Interviewer: The target is a HIT domain-containing protein, with this sequence: MSIVCELCDASAGDILVSTDQLRVILVDDVNYPGFCRVIWNAHVKEMTDLSEADRNTFTQAVWKVEAAIRAVMQPHKMNVASLGNMVPHLHWHLIPRYTDDAHFPNPIWAAVRSDAPDQSALDVRRNLLPQLRQTIMSNFAS

The starting minibinder is: MSKEEEAEEAILAGAEEFTPEELEFILRVVRTSPEAREIILDAEEKLGNPVGLAKSAYRLARKEHGDGISDEELVEALKRVFEYNERIMRFL

In silico complex, binder last:
Amino acid sequence: MSIVCELCDASAGDILVSTDQLRVILVDDVNYPGFCRVIWNAHVKEMTDLSEADRNTFTQAVWKVEAAIRAVMQPHKMNVASLGNMVPHLHWHLIPRYTDDAHFPNPIWAAVRSDAPDQSALDVRRNLLPQLRQTIMSNFAS
Amino acid sequence: MSKEEEAEEAILAGAEEFTPEELEFILRVVRTSPEAREIILDAEEKLGNPVGLAKSAYRLARKEHGDGISDEELVEALKRVFEYNERIMRFL
């Protein structure tokens, strides 16, 4: 019996890069412009269920996305995490964090801060997204 | 135990997370709004964090509406924060 999984649909989301094995999407999150996910196309639960070559392919994709976000958006810190409790299909989060973001220093699933952030900061970050898209696409083309 | 009492207990379990002003307002809305109670209890059941949800909703409503937020504005913020966090938790 097939299990219906939201991440098995390789055509869903705001896709920046699509390969035979994985895709990179831009997550639409009002608090975190530049939040991306790298998603393995096949329904695989754990990184160690992948062959060594496929693990390398996946993690190299993660680093390419991180490098692009750092180059374009200059966050204070990258949060990079796998997790996957609710949707056990390999996907890694890349979240640019700033000391003035909605939750810093807490995880993005915590209570929002009383003092963060103003709309001006978010607008600056959102305005970088066209350049981020191009940089991610360029990094994967090489 | 009534849904009012359950929702109040859920908020009070994290009372130290709130300023007195936040706590007083949130509890009043929980006491007077069945919709607020339902959202708080859903947050406990589905997200495991009714305190964090209530705190985020209050702060969102204050940011958007300034000091004198209405009960309805808090309820709307509760709905929006619940939907946002449910989506976050789904795809973590």
């Amino acid at each position: 019996m097939s299990i219906v999984c939201e991440l098995c649909d390789a055509s869903a989301g705001d896709i920046l890069v699509s390969t035979d094995q994985l895709r990179v999407i831009l997550v639409d999150d009002v608090n975190y412009p530049g939040f991306c996910r790298v998603i393995w196309n096949a329904h695989v639960k754990e990184m160690t269920d992948l062959s060594e070559a496929d693990r390398n392919t996946f993690t190299q994709a993660v680093w390419k996305v991180e490098a692009a976000i750092r180059a374009v958006m200059q966050p204070h810190k990258m949060n990079v995490a796998s997790l996957g409790n609710m949707v056990p299909h390999l996907h890694w989060h890349l979240i640019p964090r700033y000391t003035d973001d909605a939750h810093f220093p807490n995880p993005i699933w915590a209570a929002v801060r009383s003092d963060a952030p103003d709309q001006s900061a978010l607008d600056v970050r959102r305005n970088l997204l066209p350049q981020l898209r191009q940089t991610i696409m360029s990094n994967f083309a090489s | 135990m009534s849904k009012e009492e359950e929702a109040e207990e859920a908020i009070l379990a994290g009372a130290e997370e709130f300023t007195p002003e936040e706590l007083e307002f949130i509890l009043r809305v929980v006491r007077t709004s069945p919709e607020a109670r339902e959202i708080i209890l859903d947050a406990e059941e589905k997200l495991g964090n009714p305190v964090g949800l209530a705190k985020s909703a209050y702060r969102l409503a204050r940011k958007e509406h300034g000091d004198g937020i209405s009960d309805e504005e808090l309820v709307e913020a509760l709905k929006r924060v619940f939907e946002y966090n449910e989506r976050i938790m789904r795809f973590l």

Designer: All the structures and binding outcomes here are computed predictions, and none has been measured.

Interviewer: What does the first step, K63R/L78M, do?

Designer: Predicted affinity rises, making this the incumbent. In binder helix 4, Lys63 hydrogen-bonds to the backbone of target Pro117. Arg63 instead bonds to the backbone of Arg113 and Asp115 and rests against Ala116, which plausibly suits its multiple hydrogen-bond donors. Position 78 makes no lasting target contact either way, though its effect cannot be separated.

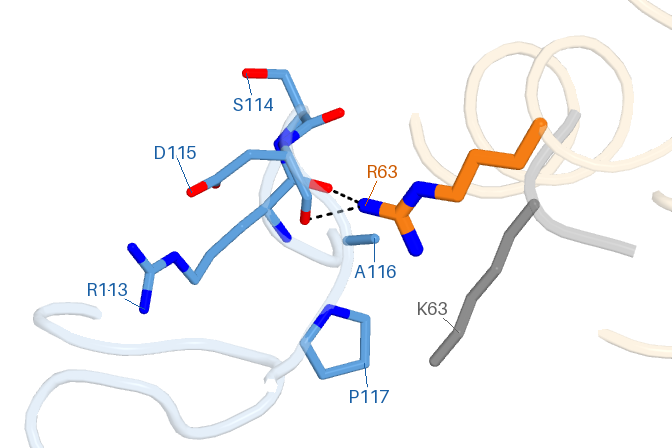
K63R beside target Arg113 to Pro117, with the old side chain gray, the new one orange and target residues blue. In every panel, a dashed line is a polar contact in that particular model; some don't hold up in repeat predictions, and the text doesn't count them.

Interviewer: What about R90L/L92M?

Designer: Predicted affinity falls sharply, and no reliable pose emerges. Leucine cannot keep binder Arg90's salt bridge to target Glu6. Leu92, the binder's C-terminal residue, nestles against target Leu83 and Trp109 while its backbone bonds to Gly84 and His93. Flexible methionine may fit there less well, but either mutation could be responsible.

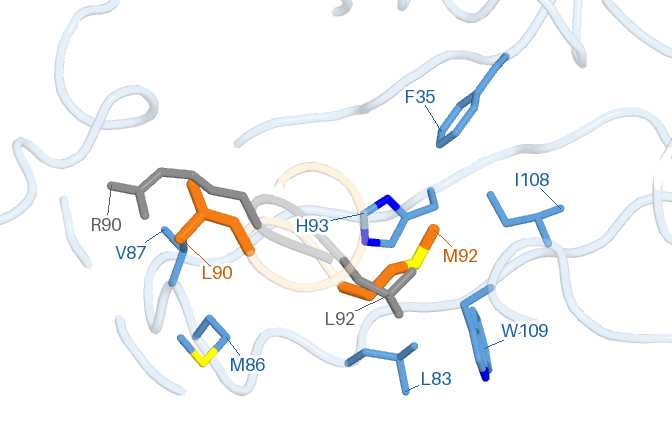
R90L/L92M with target Leu83, Met86, Val87, His93 and Trp109.

Interviewer: And S56I/R59E/R63A/L92V?

Designer: Predicted affinity is far lower, with no dependable placement. Binder Ser56, Arg59 and Arg63 all hydrogen-bond to the backbone of the target loop from Val112 to Asp115, and none of the replacement side chains can donate such a bond. Valine also shortens the reach of position 92.

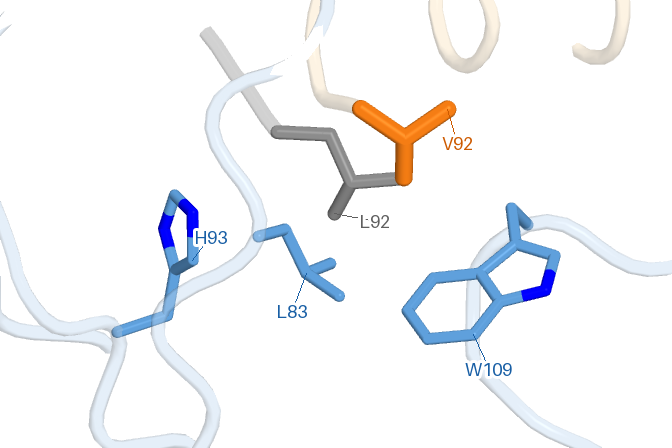
L92V with target Leu83, His93 and Trp109.

Interviewer: How does V30L/I88L/F91L fare?

Designer: It has higher predicted affinity and becomes the incumbent. In binder helix 5, Leu88 lies against target Ile108 and Trp109, as isoleucine does. Leu91 keeps phenylalanine's contacts with target Glu6, Leu7 and Val87 and its backbone bonds to His91 and His93, but loses Arg37. Binder position 30 stays out of steady contact. The contacts don't explain the gain; leucine's preference for helices may contribute.

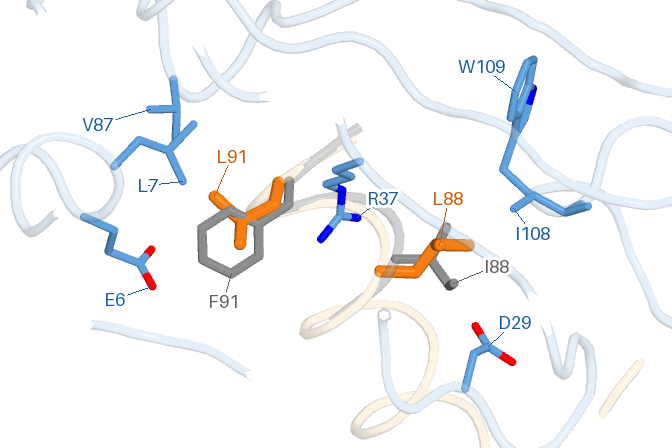
I88L/F91L with target Glu6, Leu7, Arg37, Val87, Ile108 and Trp109.

Interviewer: What happens with R59S/L60Q/Y84F?

Designer: A large fall in predicted affinity, and the pose becomes uncertain. Binder Tyr84 hydrogen-bonds to target Asp29 and Asn31, and phenylalanine lacks its hydroxyl. Serine has little of Arg59's reach, while Gln60 puts a polar group where leucine touches target Val112. All three could matter.

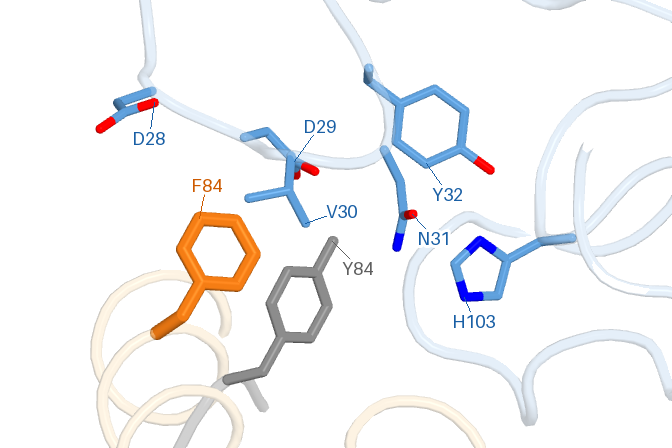
Y84F with target Asp28 to Tyr32 and His103.

Interviewer: Next is K55E/R59K/R90K/L91W.

Designer: Predicted affinity falls, although most contacts survive. Binder Glu55 still touches target Ala111, Lys59 still bonds to Val112's backbone, and Lys90 keeps the Glu6 salt bridge. The bulky Trp91 reaches target Arg37 but loses the backbone bond to His93. That may be the cost, though no mutation is isolated.

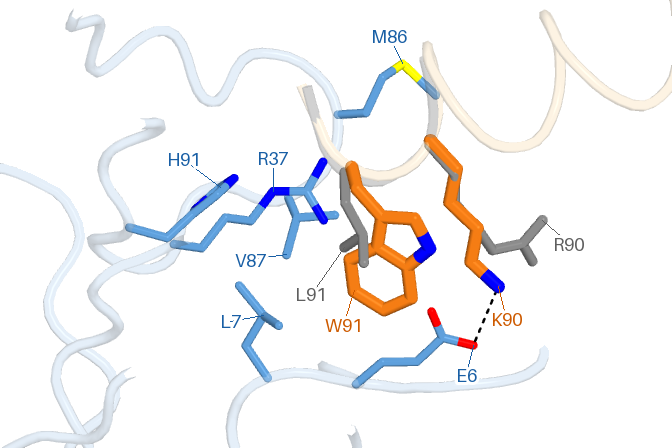
R90K/L91W with target Glu6, Leu7, Arg37, Val87 and His91.

Interviewer: What comes of S56V/R90Y?

Designer: Predicted affinity drops steeply. Binder Val56 touches target Val112 but cannot make serine's hydrogen bond. Arg59 loses hold of Val112 too, as Lys55 leaves Ala111 to bond there. Tyr90 trades the Glu6 salt bridge for packing against target Met86 and Val87, and binder Arg87 pairs with Glu6 instead. These substitute contacts apparently fail to compensate.

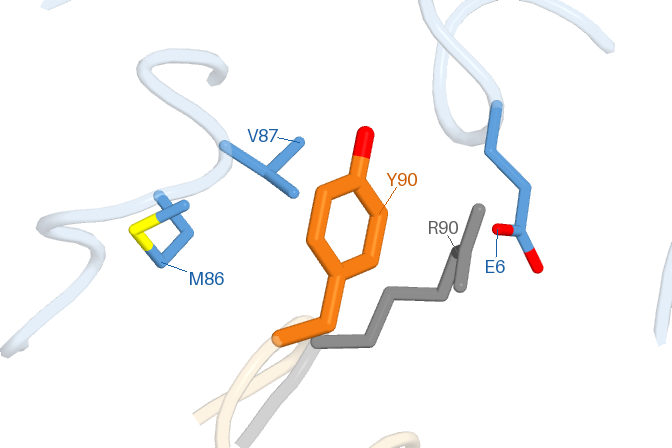
R90Y with target Glu6, Met86 and Val87.

Interviewer: And V81E/M89A/R90E/L92F?

Designer: Predicted affinity is much lower, and the binder has no convincing pose. Glu90 puts a negative charge where arginine pairs with target Glu6, and Phe92 may crowd the site beside Leu83 and Trp109. Binder Val81 has no steady target contact and Met89 only grazes Met86 and Trp109, but replacing them could affect helix 5 itself.

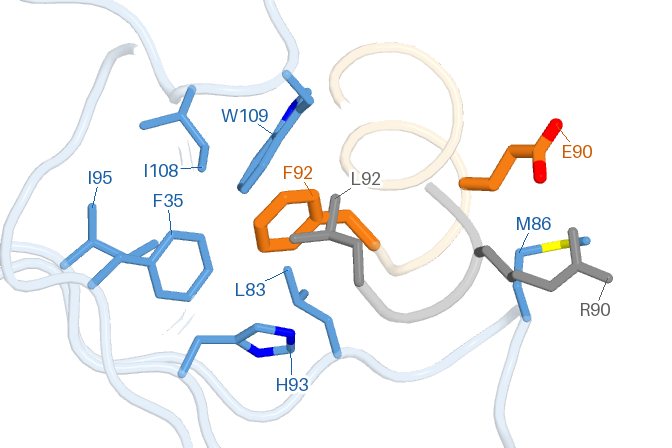
R90E/L92F with target Phe35, Leu83, Met86, His93 and Trp109.

Interviewer: Where does N49K/K55L/R63Q/R87E lead?

Designer: To higher predicted affinity, so it is the new incumbent. In a binder loop, Asn49 only brushes target Trp109, whereas the longer Lys49 bonds to its backbone. Leu55 keeps the contact with target Ala111, a natural partner for a nonpolar side chain. Gln63 retains arginine's contacts and adds a bond to the backbone of target Ser114, so this position apparently needs no charge. Glu87 gives up a bond to target Asp28's backbone. Elsewhere, binder Arg59 gains a bond to Ser114, and Leu91 reaches Arg37. The credit belongs to the set.

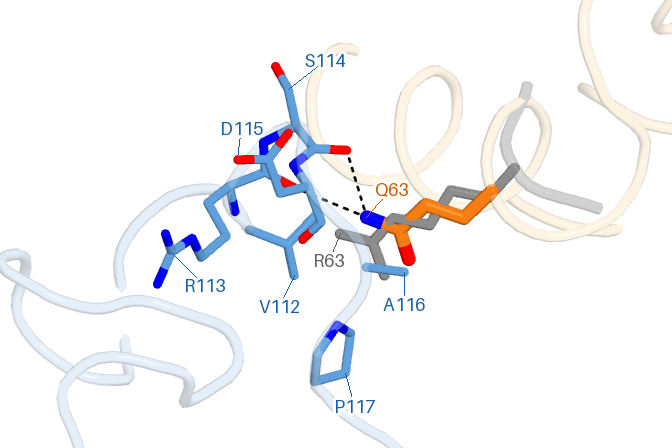
R63Q with target Val112 to Pro117.

Interviewer: How about K49Y/R90S/L91V?

Designer: Predicted affinity is lower. Binder Tyr49 actually adds contacts, packing against target Trp109 and bonding to the backbone from there to Ala111. But Ser90 loses the Glu6 salt bridge, and the smaller Val91 loses Glu6, Val87 and the backbone bond to His93. The losses in helix 5 probably outweigh any benefit from the loop.

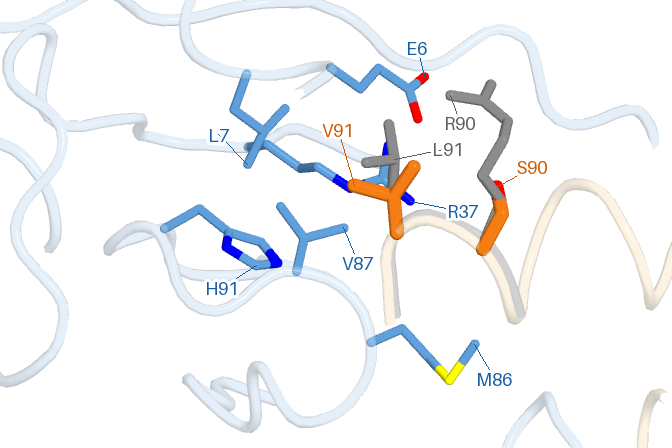
R90S/L91V with target Glu6, Leu7, Arg37, Val87 and His91.

Interviewer: What does K49F/Y84S do?

Designer: Predicted affinity falls a long way. Binder Phe49 lies against target Trp109 and Ala110 but loses the backbone bond. Ser84 makes none of tyrosine's contacts with target Asp29, Val30 and Asn31, suggesting that a hydroxyl needs the ring's reach to be useful here. Binder Arg59 and Gln63 also lose their bonds to Ser114 and Asp115, respectively.

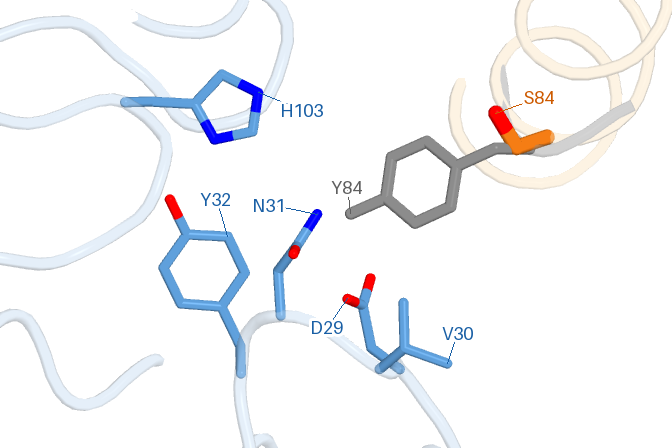
Y84S with target Asp29 to Tyr32 and His103.

Interviewer: And R59M/L88M/L91K?

Designer: Much lower predicted affinity, without a trustworthy pose. Methionine cannot replace binder Arg59's hydrogen bonds to target Val112 and Ser114. Lys91 brings a positive charge near target Leu7, Val87 and the like-charged Arg37, probably a poor match. Met88 stays hydrophobic, and its part is unclear.

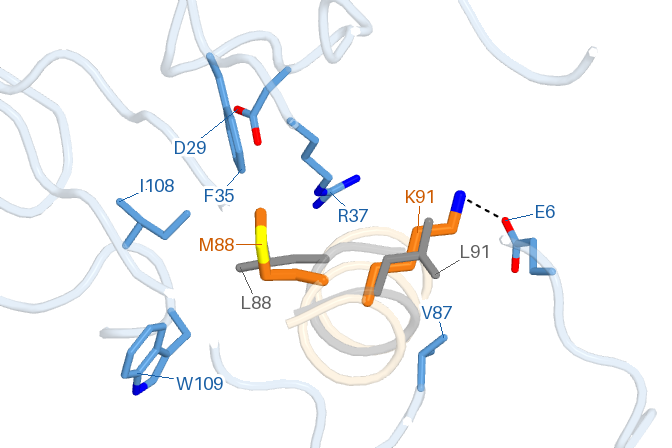
L88M/L91K with target Glu6, Arg37, Val87, Ile108 and Trp109.

Interviewer: What follows from K49E/Y84A/R90E?

Designer: Predicted affinity plunges, and no clear binding mode remains. Glu49 cannot donate lysine's bond to target Trp109, Ala84 lacks the ring and hydroxyl that engage Asp29 and Asn31, and Glu90 would be expected to repel Glu6.

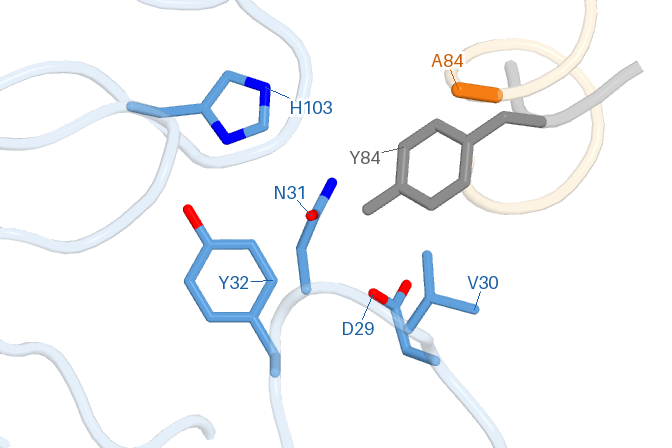
Y84A with target Asp29 to Tyr32 and His103.

Interviewer: How does L55T/S56W compare?

Designer: Its predicted affinity is far below the incumbent's, and its placement is unresolved. Binder Ser56 sits against target Val112 and bonds to its backbone, so tryptophan may simply be too large. Thr55 also offers target Ala111 less nonpolar surface than leucine does.

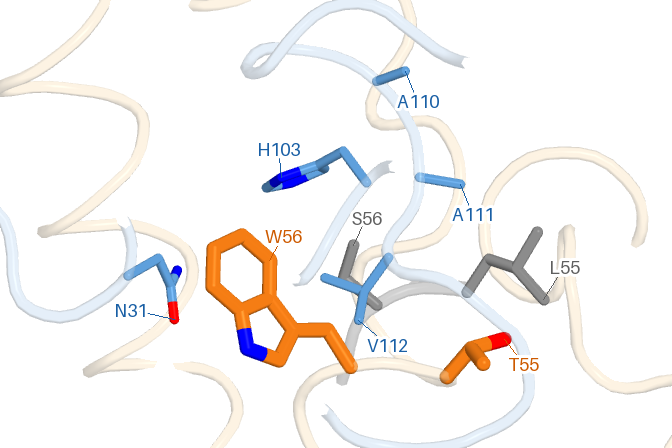
L55T/S56W with target Asn31, His103 and Ala110 to Val112.

Interviewer: What about L55F/R59H/L60I/M89W?

Designer: Predicted affinity falls heavily. Binder Phe55 moves from target Ala111 to Ser114, and the shorter His59 touches only Ser114, losing arginine's hydrogen bonds. Gln63, though unchanged, loses its bonds to the target backbone, suggesting that helix 4 shifts against the loop. Ile60 still meets target Val112 and Trp89 leans on Trp109, apparently without making up the loss.

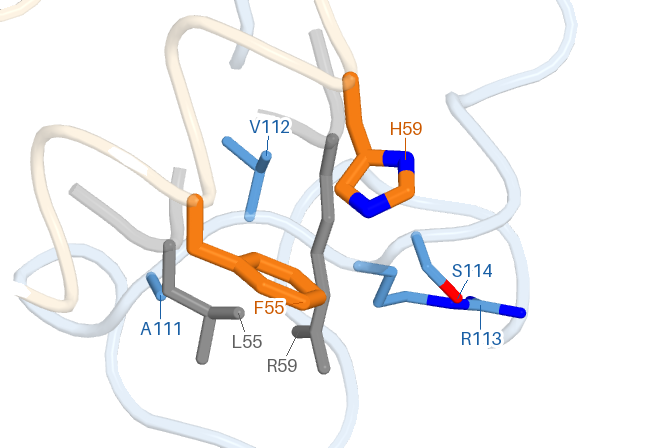
L55F/R59H with target Ala111 to Ser114.

Interviewer: And E22N/R59Y/L92F?

Designer: Predicted affinity is again far lower, with no settled pose. Binder Glu22, in helix 2, only skims target Ser114. The likelier causes are a rigid tyrosine replacing Arg59 along the target loop, and phenylalanine's bulk where Leu92 fits against Leu83 and Trp109.

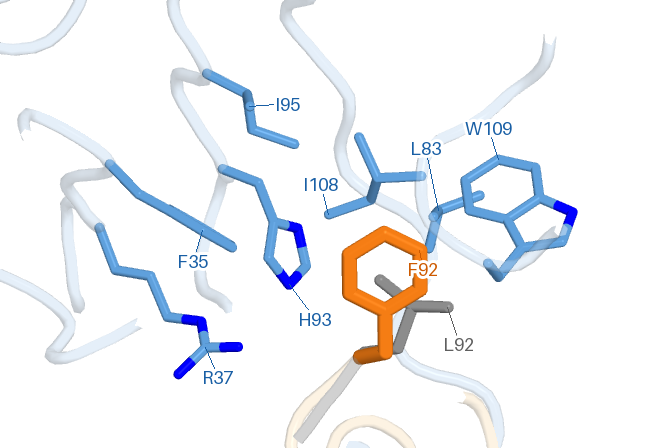
L92F with target Phe35, Arg37, Leu83, His93 and Trp109.

Interviewer: Which design comes out best overall?

Designer: The incumbent from step nine, carrying V30L/N49K/K55L/K63Q/L78M/R87E/I88L/F91L relative to the start. Its predicted affinity is far higher than the starting design's, and its modelled interface is confident.

Its sequence is: MSKEEEAEEAILAGAEEFTPEELEFILRVLRTSPEAREIILDAEEKLGKPVGLALSAYRLARQEHGDGISDEELVEAMKRVFEYNEELMRLL

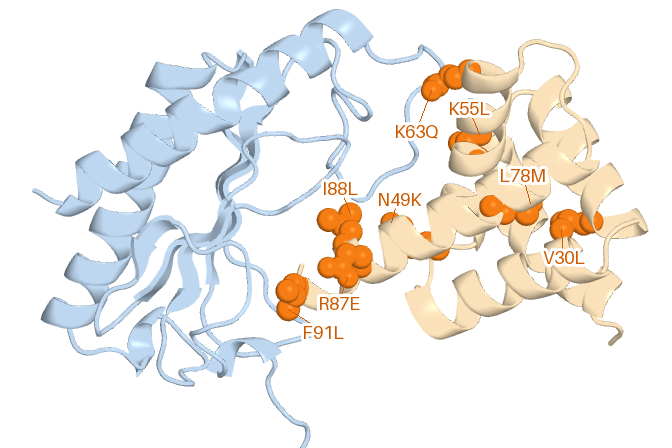
The final complex, with the target pale blue, the binder pale orange and side chains that differ from the start as orange spheres.

Interviewer: What does this target want from a binder?

Designer: The predictions favor a grip in two regions. Along the target loop from Trp109 to Ala116, they favor binder side chains that donate hydrogen bonds to the backbone: Lys49, a small Ser56, a long Arg59 and Gln63. Beside them, Leu55 and Leu60 cover target Ala111 and Val112.

From helix 5 and the C-terminus, they favor Tyr84 reaching target Asp29 and Asn31, and a positive Arg90 facing Glu6. Leucines suit binder positions 88, 91 and 92, packing against target Ile108, Trp109, Leu7, Val87 and Leu83, while the binder's terminal backbone bonds to Gly84, His91 and His93.

They disfavor designs that remove helix 4's donors, replace Tyr84, lose the positive charge at 90, put charge at 91, or swap Ser56 or the terminal leucines for bulkier or beta-branched residues. Because the mutations come in groups, these preferences are inferences from combinations.